# Fitting a nanobody to the helices of a tail assembly protein

The site on this tail assembly protein poses a problem of mixed chemistry. Its helices expose leucine, isoleucine and methionine side chains right beside acidic residues and asparagines. A binder has to cover the nonpolar surface while offering partners to the polar groups that it displaces from water.

Target sequence: MSVVVIQSNNIIPIDFGQFELQFQISDDNLVKREEHLNAVMDVGDKAKELKDSESLPLVKEVCQKAFDDLFGPEAFEKVYALSGNSAMETASMLLQALNGVIIEYRKRVEASNDSFTKYLK

Starting nanobody (VHH): EVQLVESGGGLVQAGGSLRLSCAASGSFGDNSLNRWYRQAPGKQRELVASITVLGLTRYVDSVKGRFTISRDNAENTLYLQMNSLKPEDTAVYYCWDFRFGPNIEEYWGQGTQVTVSS

The two are predicted to dock like this:
Amino acid sequence: MSVVVIQSNNIIPIDFGQFELQFQISDDNLVKREEHLNAVMDVGDKAKELKDSESLPLVKEVCQKAFDDLFGPEAFEKVYALSGNSAMETASMLLQALNGVIIEYRKRVEASNDSFTKYLK
Amino acid sequence: EVQLVESGGGLVQAGGSLRLSCAASGSFGDNSLNRWYRQAPGKQRELVASITVLGLTRYVDSVKGRFTISRDNAENTLYLQMNSLKPEDTAVYYCWDFRFGPNIEEYWGQGTQVTVSS
């Protein structure tokens, strides 16, 4: 006789209109999301001191690392093409995706806590 | 619009401690990134410490083990605990708040002076 354990949904879909990317909720990926947010802000600081011809490749590289690390190996290619090959527009979409991920994650955690707290009362 | 007010700076002897506070006029939001920057005379502004919404912290190497960044969401206040202060820590310290909303926004405090005498 076995005990059945119900697994929570660990996927957050991010809708770009023409396609969807998926963020898998795990301790590793949550930490990676935070590290990539820091990396984007770091390149933003550096870009303030550079010409566009110098800063755009750096922004593009940081966005590529973030998308492909968090959403899979073809993620950046899809988003960059959608953006019209714009590093800055891709960075904006990355920040929106990172924001959506953490908002949805915290919403799911809050819902679990409310259910647990309600059960214990 | 968020306003950030730093406090806790001042003059302290080397080896001493200070605790900087940065009070926000509104909540820090669900997806804020907070940082302390500093700028010494004649130098570029540099990152000192950062903290994310999930509590991941980073520090510049020169302050690791001496400085601690923290955030109190109930009080909407960012802190920098500075221990074992050195003369090279002398700078204006700036609070920084990064937010996602309808637009991506960043906010800066006015700065608080920290002076470490030898």

Structures and binding outcomes alike are computer predictions, not measurements, with outcomes reflecting how a model rates the interface. Numbering runs sequentially along each chain and follows no antibody scheme.

In the starting complex, binder L33, W96 and F98 gather around target M41, while binder R35, Y37 and R58 face the acidic pair D42 and D45. CDR2 lies over target E34, and binder F100 in CDR3 meets target L37, L95 and N99. Each mutant is made from the parent sequence, meaning the best design so far, and compared with it.

## R to K at position 58

With R to K at position 58, in CDR2, the mutant scores above the starting sequence. Binder R58 rests against target N38 and forms a salt bridge with D42. K58 keeps the bridge and gives up the N38 contact.

The charge pair therefore appears to be the useful part of the interaction, although the contacts do not explain why lysine comes out ahead. K58 enters the parent sequence.

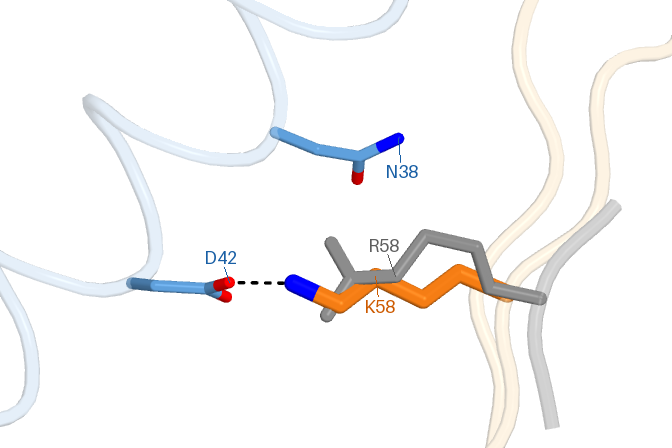
R to K at position 58, with the old side chain in gray, the new one in orange and target N38 and D42 in blue. Only one of the repeated predictions is pictured each time, with dashes for its possible hydrogen bonds; the text follows the consensus of the predictions, so the two can differ.

## F to L at position 98

Changing F to L at position 98, in CDR3, is predicted to boost binding. Both side chains lie against target M41. Elsewhere, binder E106 gains a salt bridge to target K48 relative to the parent sequence, and binder F100 loses contact with target L37.

An aromatic ring is evidently not required here. Leucine may fit the flexible methionine more easily, or the benefit may come from the shifts around it. L98 is carried forward alongside K58.

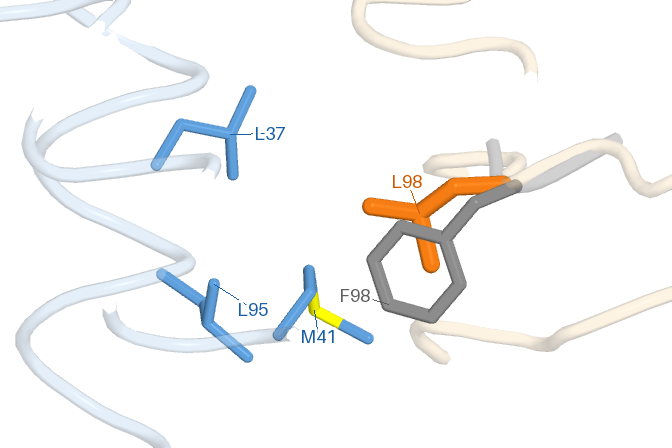
F to L at position 98, shown with target L37, M41 and L95.

## S to Y at position 50

The mutant with S to Y at position 50 is far less likely to bind, by the model. Binder S50, in CDR2, makes a hydrogen bond to target N38. With tyrosine there, the model cannot place the nanobody reliably, so no new contacts can be read.

Tyrosine also has a hydroxyl, but carries it at the far end of a rigid ring. It probably overshoots the asparagine and crowds a space suited to serine. S50 stays.

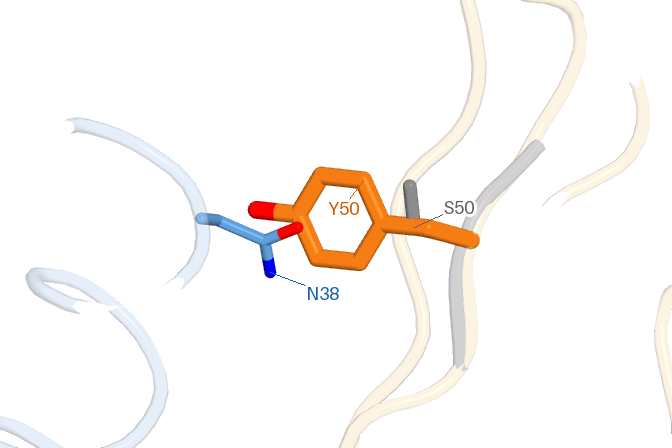
S to Y at position 50 beside target N38, with the mutant laid onto the parent's pose.

## R to M at position 35

R to M at position 35, in CDR1, scores far below the parent sequence. Binder R35 hydrogen-bonds to both the backbone and side chain of target N38, and forms salt bridges with D42 and D45. The methionine mutant has no dependable bound arrangement.

Methionine offers length and flexibility, but neither a charge nor side-chain hydrogen-bond donors. The likely cost is the loss of this whole polar network, and the substitution is dropped.

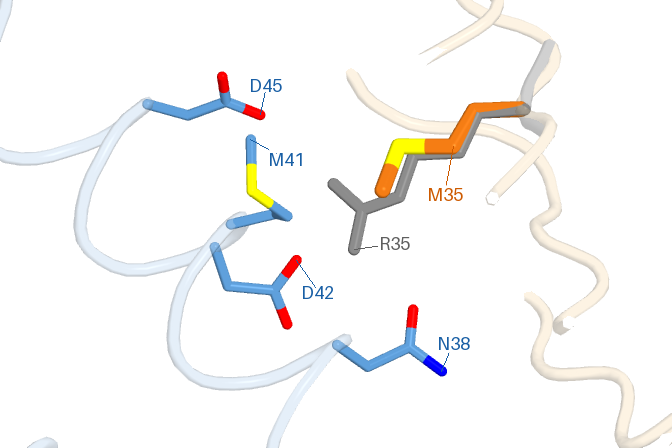
R to M at position 35, overlaid on the parent's pose with target N38, M41, D42 and D45.

## T to K at position 52

The substitution T to K at position 52 is predicted to diminish binding sharply. In the parent sequence, this CDR2 threonine sits against target E34 and hydrogen-bonds to it. Once it becomes lysine, the geometry of the complex is uncertain.

A positive charge near a glutamate looks attractive, but a short side chain already spans this gap. Lysine may simply be too long to put its amine in a useful place. The parent sequence keeps T52.

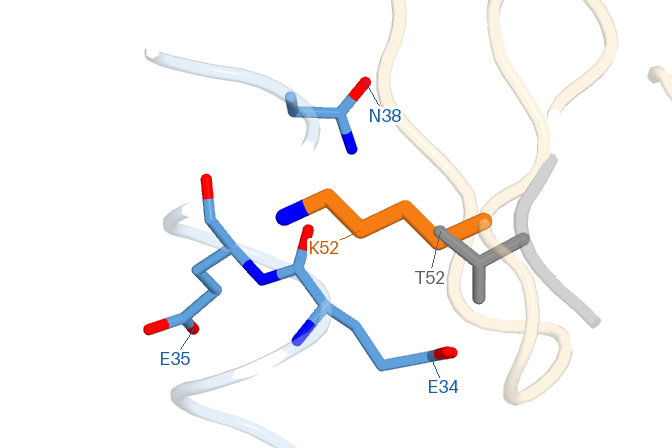
T to K at position 52, superimposed on the parent's pose near target E34, E35 and N38.

## G to R at position 55

G to R at position 55, in CDR2, leaves predicted binding about the same. Glycine only grazes target E34, and arginine does no more, although binder V53 picks up a contact with target R106.

The new charge forms no salt bridge. Its side chain probably points into solvent, where extra bulk costs little and adds little. G55 is retained.

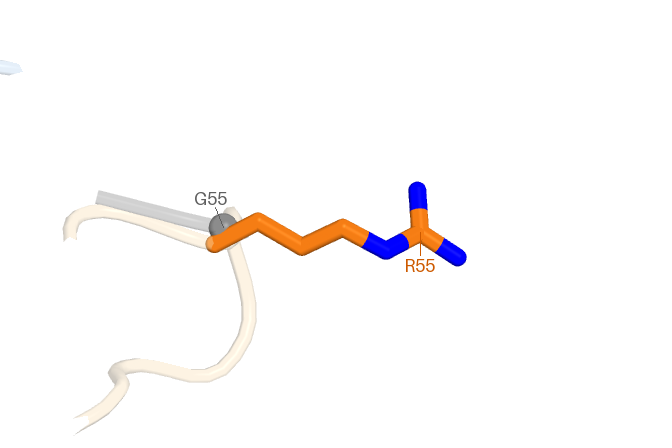
G to R at position 55, with no target residue near enough to be drawn.

## K to R at position 58

Reverting K to R at position 58 gives a mutant that scores about level with the parent sequence. Arginine keeps the salt bridge to target D42 and restores the contact with N38.

The earlier advantage of lysine does not show up in this background, which now includes binder L98, and the contacts do not say why. The cautious reading is that either positive residue can serve D42. K58 remains in place.

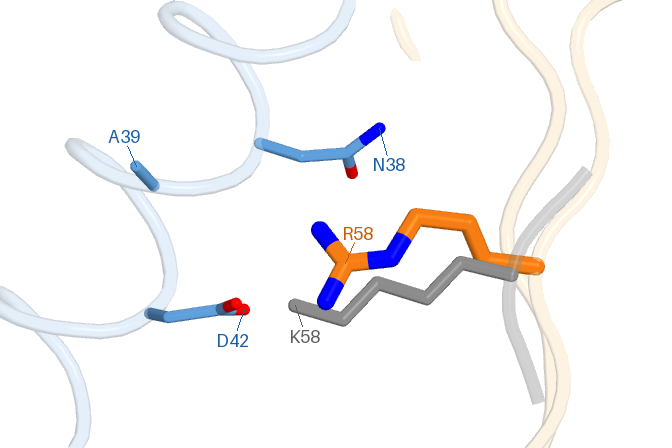
K to R at position 58, next to target N38, A39 and D42.

## L to W at position 56

By the model, L to W at position 56 makes the nanobody less likely to bind. Binder L56, in CDR2, lies along target E34 and E35. Tryptophan keeps both contacts and reaches N38, while binder V53 and L54 gain contacts with target R106 and Y105, respectively.

A longer contact list thus accompanies a poorer result and does not explain it. One possibility is that the large ring fits awkwardly among polar groups, shielding them from water without compensation. L56 stays.

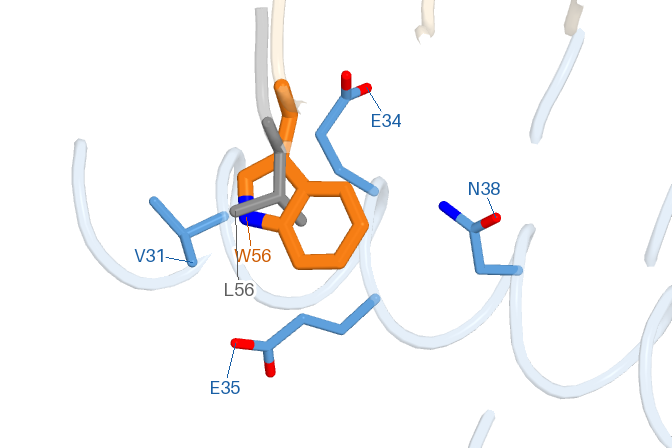
L to W at position 56, shown against target V31, E34, E35 and N38.

## R to Y at position 35

A large loss of binding is predicted for R to Y at position 35. Arginine ties together target N38, D42 and D45, whereas the tyrosine mutant settles into no trustworthy pose.

Tyrosine can donate a hydrogen bond, but it is neutral and cannot engage several acceptors as a guanidinium group does. Together with the methionine result, this suggests that the position needs arginine's charge and spread of donors. R35 is kept.

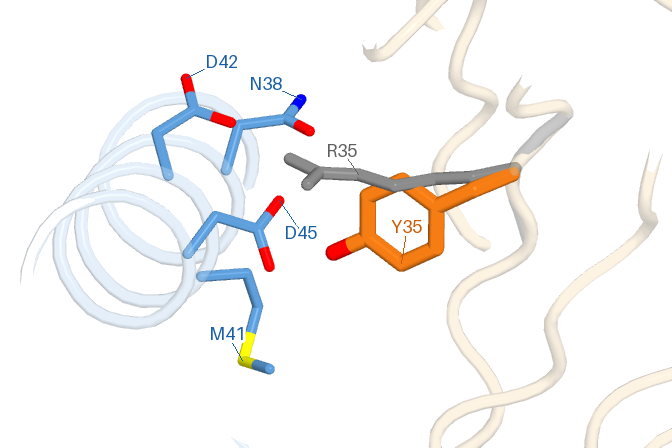
R to Y at position 35, placed on the parent's pose among target N38, M41, D42 and D45.

## L to F at position 33

The mutant carrying L to F at position 33, in CDR1, is more likely to bind, by the model. Leucine contacts target L37 and M41, and phenylalanine covers N38 as well. These residues lie within about a turn of one another on a helix, forming a patch that a flat ring can span.

The neighbors adjust too. Binder N31 gains a hydrogen bond to target R106, binder R35 settles against target M41, and the backbone of binder V53 hydrogen-bonds to target E34. In exchange, binder F100 leaves target L95, and binder E106 loses its bridge to target K48. Fuller coverage of the helix plausibly outweighs these losses. F33 joins K58 and L98 in the parent sequence.

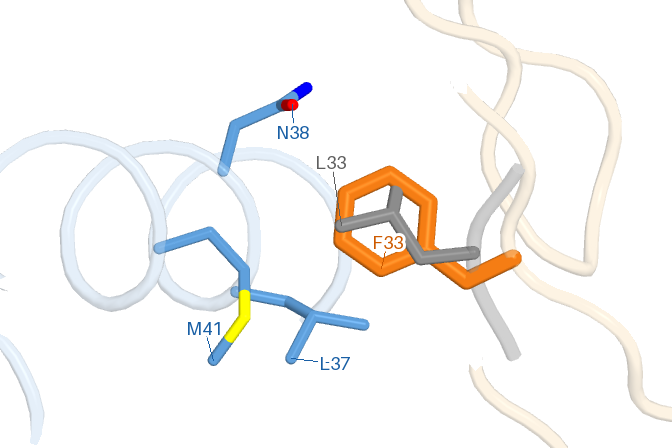
L to F at position 33, facing target L37, N38 and M41.

## F to V at position 33

F to V at position 33 scores far below the new parent sequence. Of target L37, N38 and M41, valine reaches only L37. The hydrogen bonds from binder N31 to target R106 and from binder R35 to the target N38 backbone disappear, as does the contact of binder Q44 with target E49.

Binder F100 and E106 recover their contacts with target L95 and K48, but that is not enough. Valine seems too short to fill the space, despite being hydrophobic. F33 is retained.

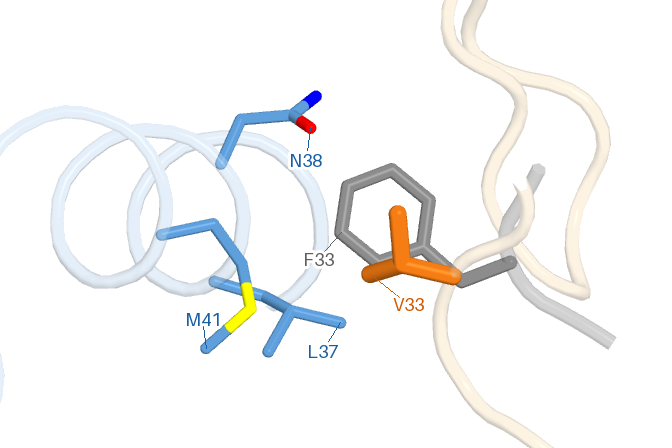
F to V at position 33, with target L37, N38 and M41 alongside.

## T to S at position 52

Predicted binding is essentially unchanged by T to S at position 52. Serine, like threonine, touches target E34 and hydrogen-bonds to it.

The threonine methyl group appears dispensable. Read beside the lysine mutant, this points to a preference for a small side chain with a hydroxyl close to the backbone. With no gain from the change, T52 stays.

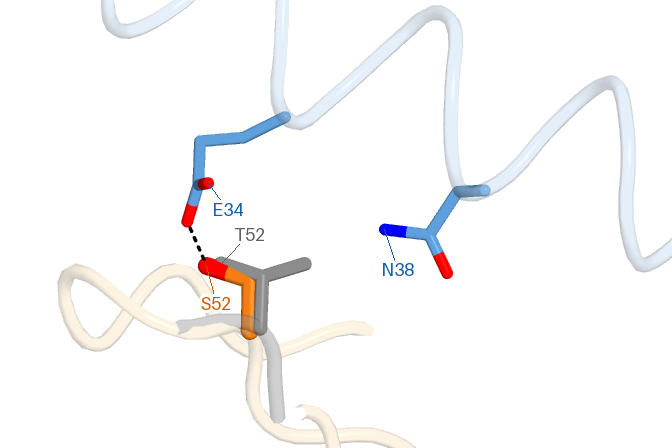
T to S at position 52, near target E34 and N38.

## F to R at position 100

With F to R at position 100, in CDR3, the nanobody is much less likely to bind, by the model. The parent's phenylalanine nestles against target L37, N99 and I102. No reliable complex emerges for arginine.

This part of the target is largely nonpolar and offers no acidic partner among those contacts. Burying a charge there while removing the ring is probably costly. The substitution is not carried forward.

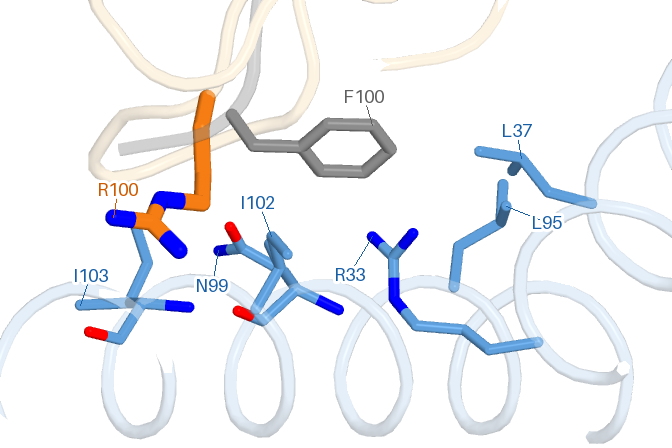
F to R at position 100, laid onto the parent's pose with target R33, L37, L95, N99, I102 and I103.

## K to S at position 58

K to S at position 58 is predicted to diminish binding. The salt bridge to target D42 is gone, and serine makes only glancing contact with N38. Binder R35 also loses its contact with target M41.

Lysine and arginine both reach D42 with a positive charge, which serine cannot do. The penalty is smaller than those at position 35, perhaps because R35 still pairs with that aspartate. The parent sequence keeps K58.

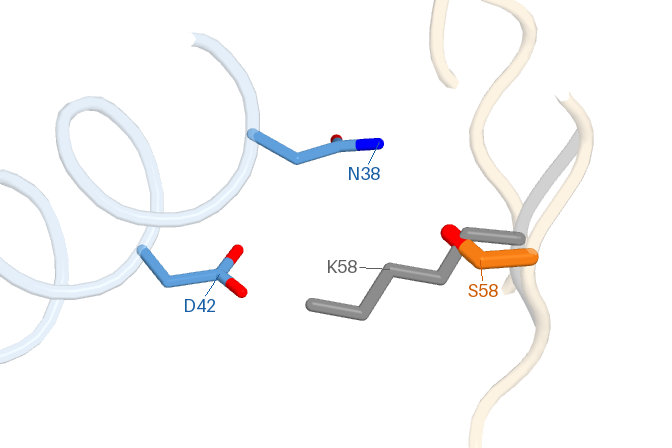
K to S at position 58, shown with target N38 and D42.

## L to N at position 54

The mutant with L to N at position 54 scores far below the parent sequence. This CDR2 leucine fits against target L30, E34 and I102, while its backbone hydrogen-bonds to E34. With asparagine, the model finds no convincing placement.

Asparagine is not much smaller and could in principle make the same backbone bond. Its polar amide is the likelier problem, being a poor match for the target's leucine and isoleucine. L54 remains.

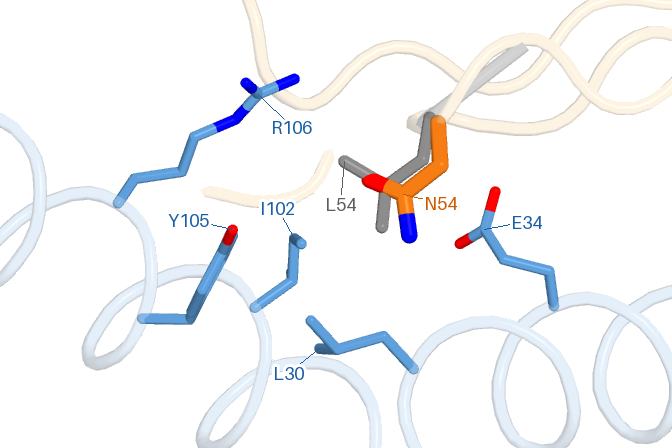
L to N at position 54, overlaid on the parent's pose with target L30, E34, I102, Y105 and R106.

## L to D at position 56

Changing L to D at position 56 is predicted to diminish binding greatly. Leucine rests on target E34 and E35, whereas the aspartate mutant cannot be positioned with confidence.

Repulsion between the new carboxylate and those glutamates is a natural explanation. Since tryptophan also scores lower here, though less severely, a neutral side chain of moderate size seems to suit the position. L56 is kept.

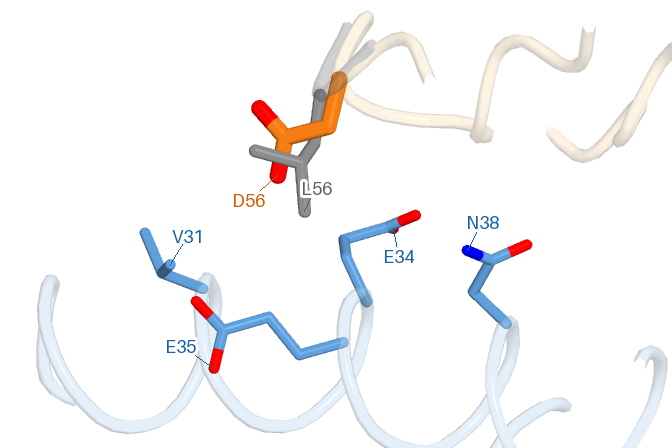
L to D at position 56, beside target V31, E34, E35 and N38.

## F to G at position 33

F to G at position 33 leaves the nanobody far less likely to bind, by the model. The ring's contacts with target L37, N38 and M41 vanish, and glycine makes no lasting contact of its own. Binder N31 loses its hydrogen bond to target R106, and binder Q44 and F100 part from target E49 and L37, respectively.

Binder N31, F100 and E106 gain contacts with target I102, L95 and K48, in that order, without making up the deficit. As with valine, an unfilled space is the probable cause, and glycine may also loosen the loop. F33 stays.

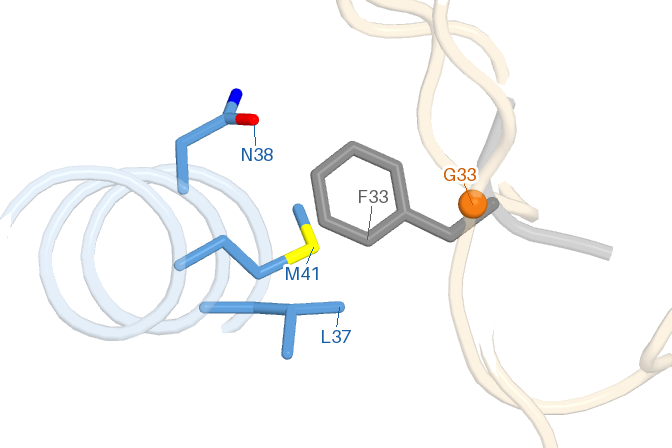
F to G at position 33, opposite target L37, N38 and M41.

## The resulting design

The best design overall combines L to F at position 33, R to K at position 58 and F to L at position 98. It scores far above the starting nanobody, and its interface is predicted with confidence.

Final sequence: EVQLVESGGGLVQAGGSLRLSCAASGSFGDNSFNRWYRQAPGKQRELVASITVLGLTKYVDSVKGRFTISRDNAENTLYLQMNSLKPEDTAVYYCWDLRFGPNIEEYWGQGTQVTVSS

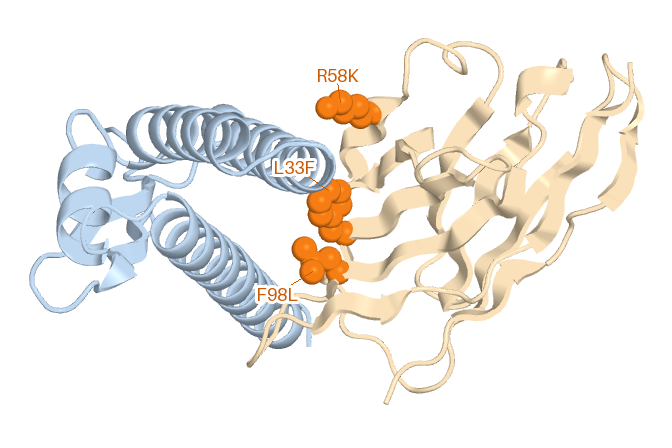
The whole final complex, with the target in pale blue, the binder in pale orange and the side chains that differ from the start as orange spheres.

## What this target wants from a binder

The predictions favor well-fitted hydrophobic side chains over the target's nonpolar patches. Phenylalanine at binder position 33 spans target L37, N38 and M41, while leucine suffices beside M41 at binder position 98. Binder L54 covers target L30 and I102, and binder F100 covers target L37, N99 and I102.

On the polar side, they favor arginine at binder position 35 for target N38, D42 and D45, supported by lysine or arginine at position 58. Small hydroxyl-bearing residues suit the close approaches: serine at binder position 50 for target N38, and threonine or serine at 52 for target E34.

The modelled results argue against small residues at binder position 33, neutral replacements at 35 or 58, bulky or long side chains at 50 and 52, and polar or charged ones at 54 and 100. At position 56, leucine is preferred to either a large ring or an acid. Added positive charge brings no predicted gain at 52 or 55, despite the nearby glutamate, so it appears useful only where the side chain can actually pair with a target carboxylate.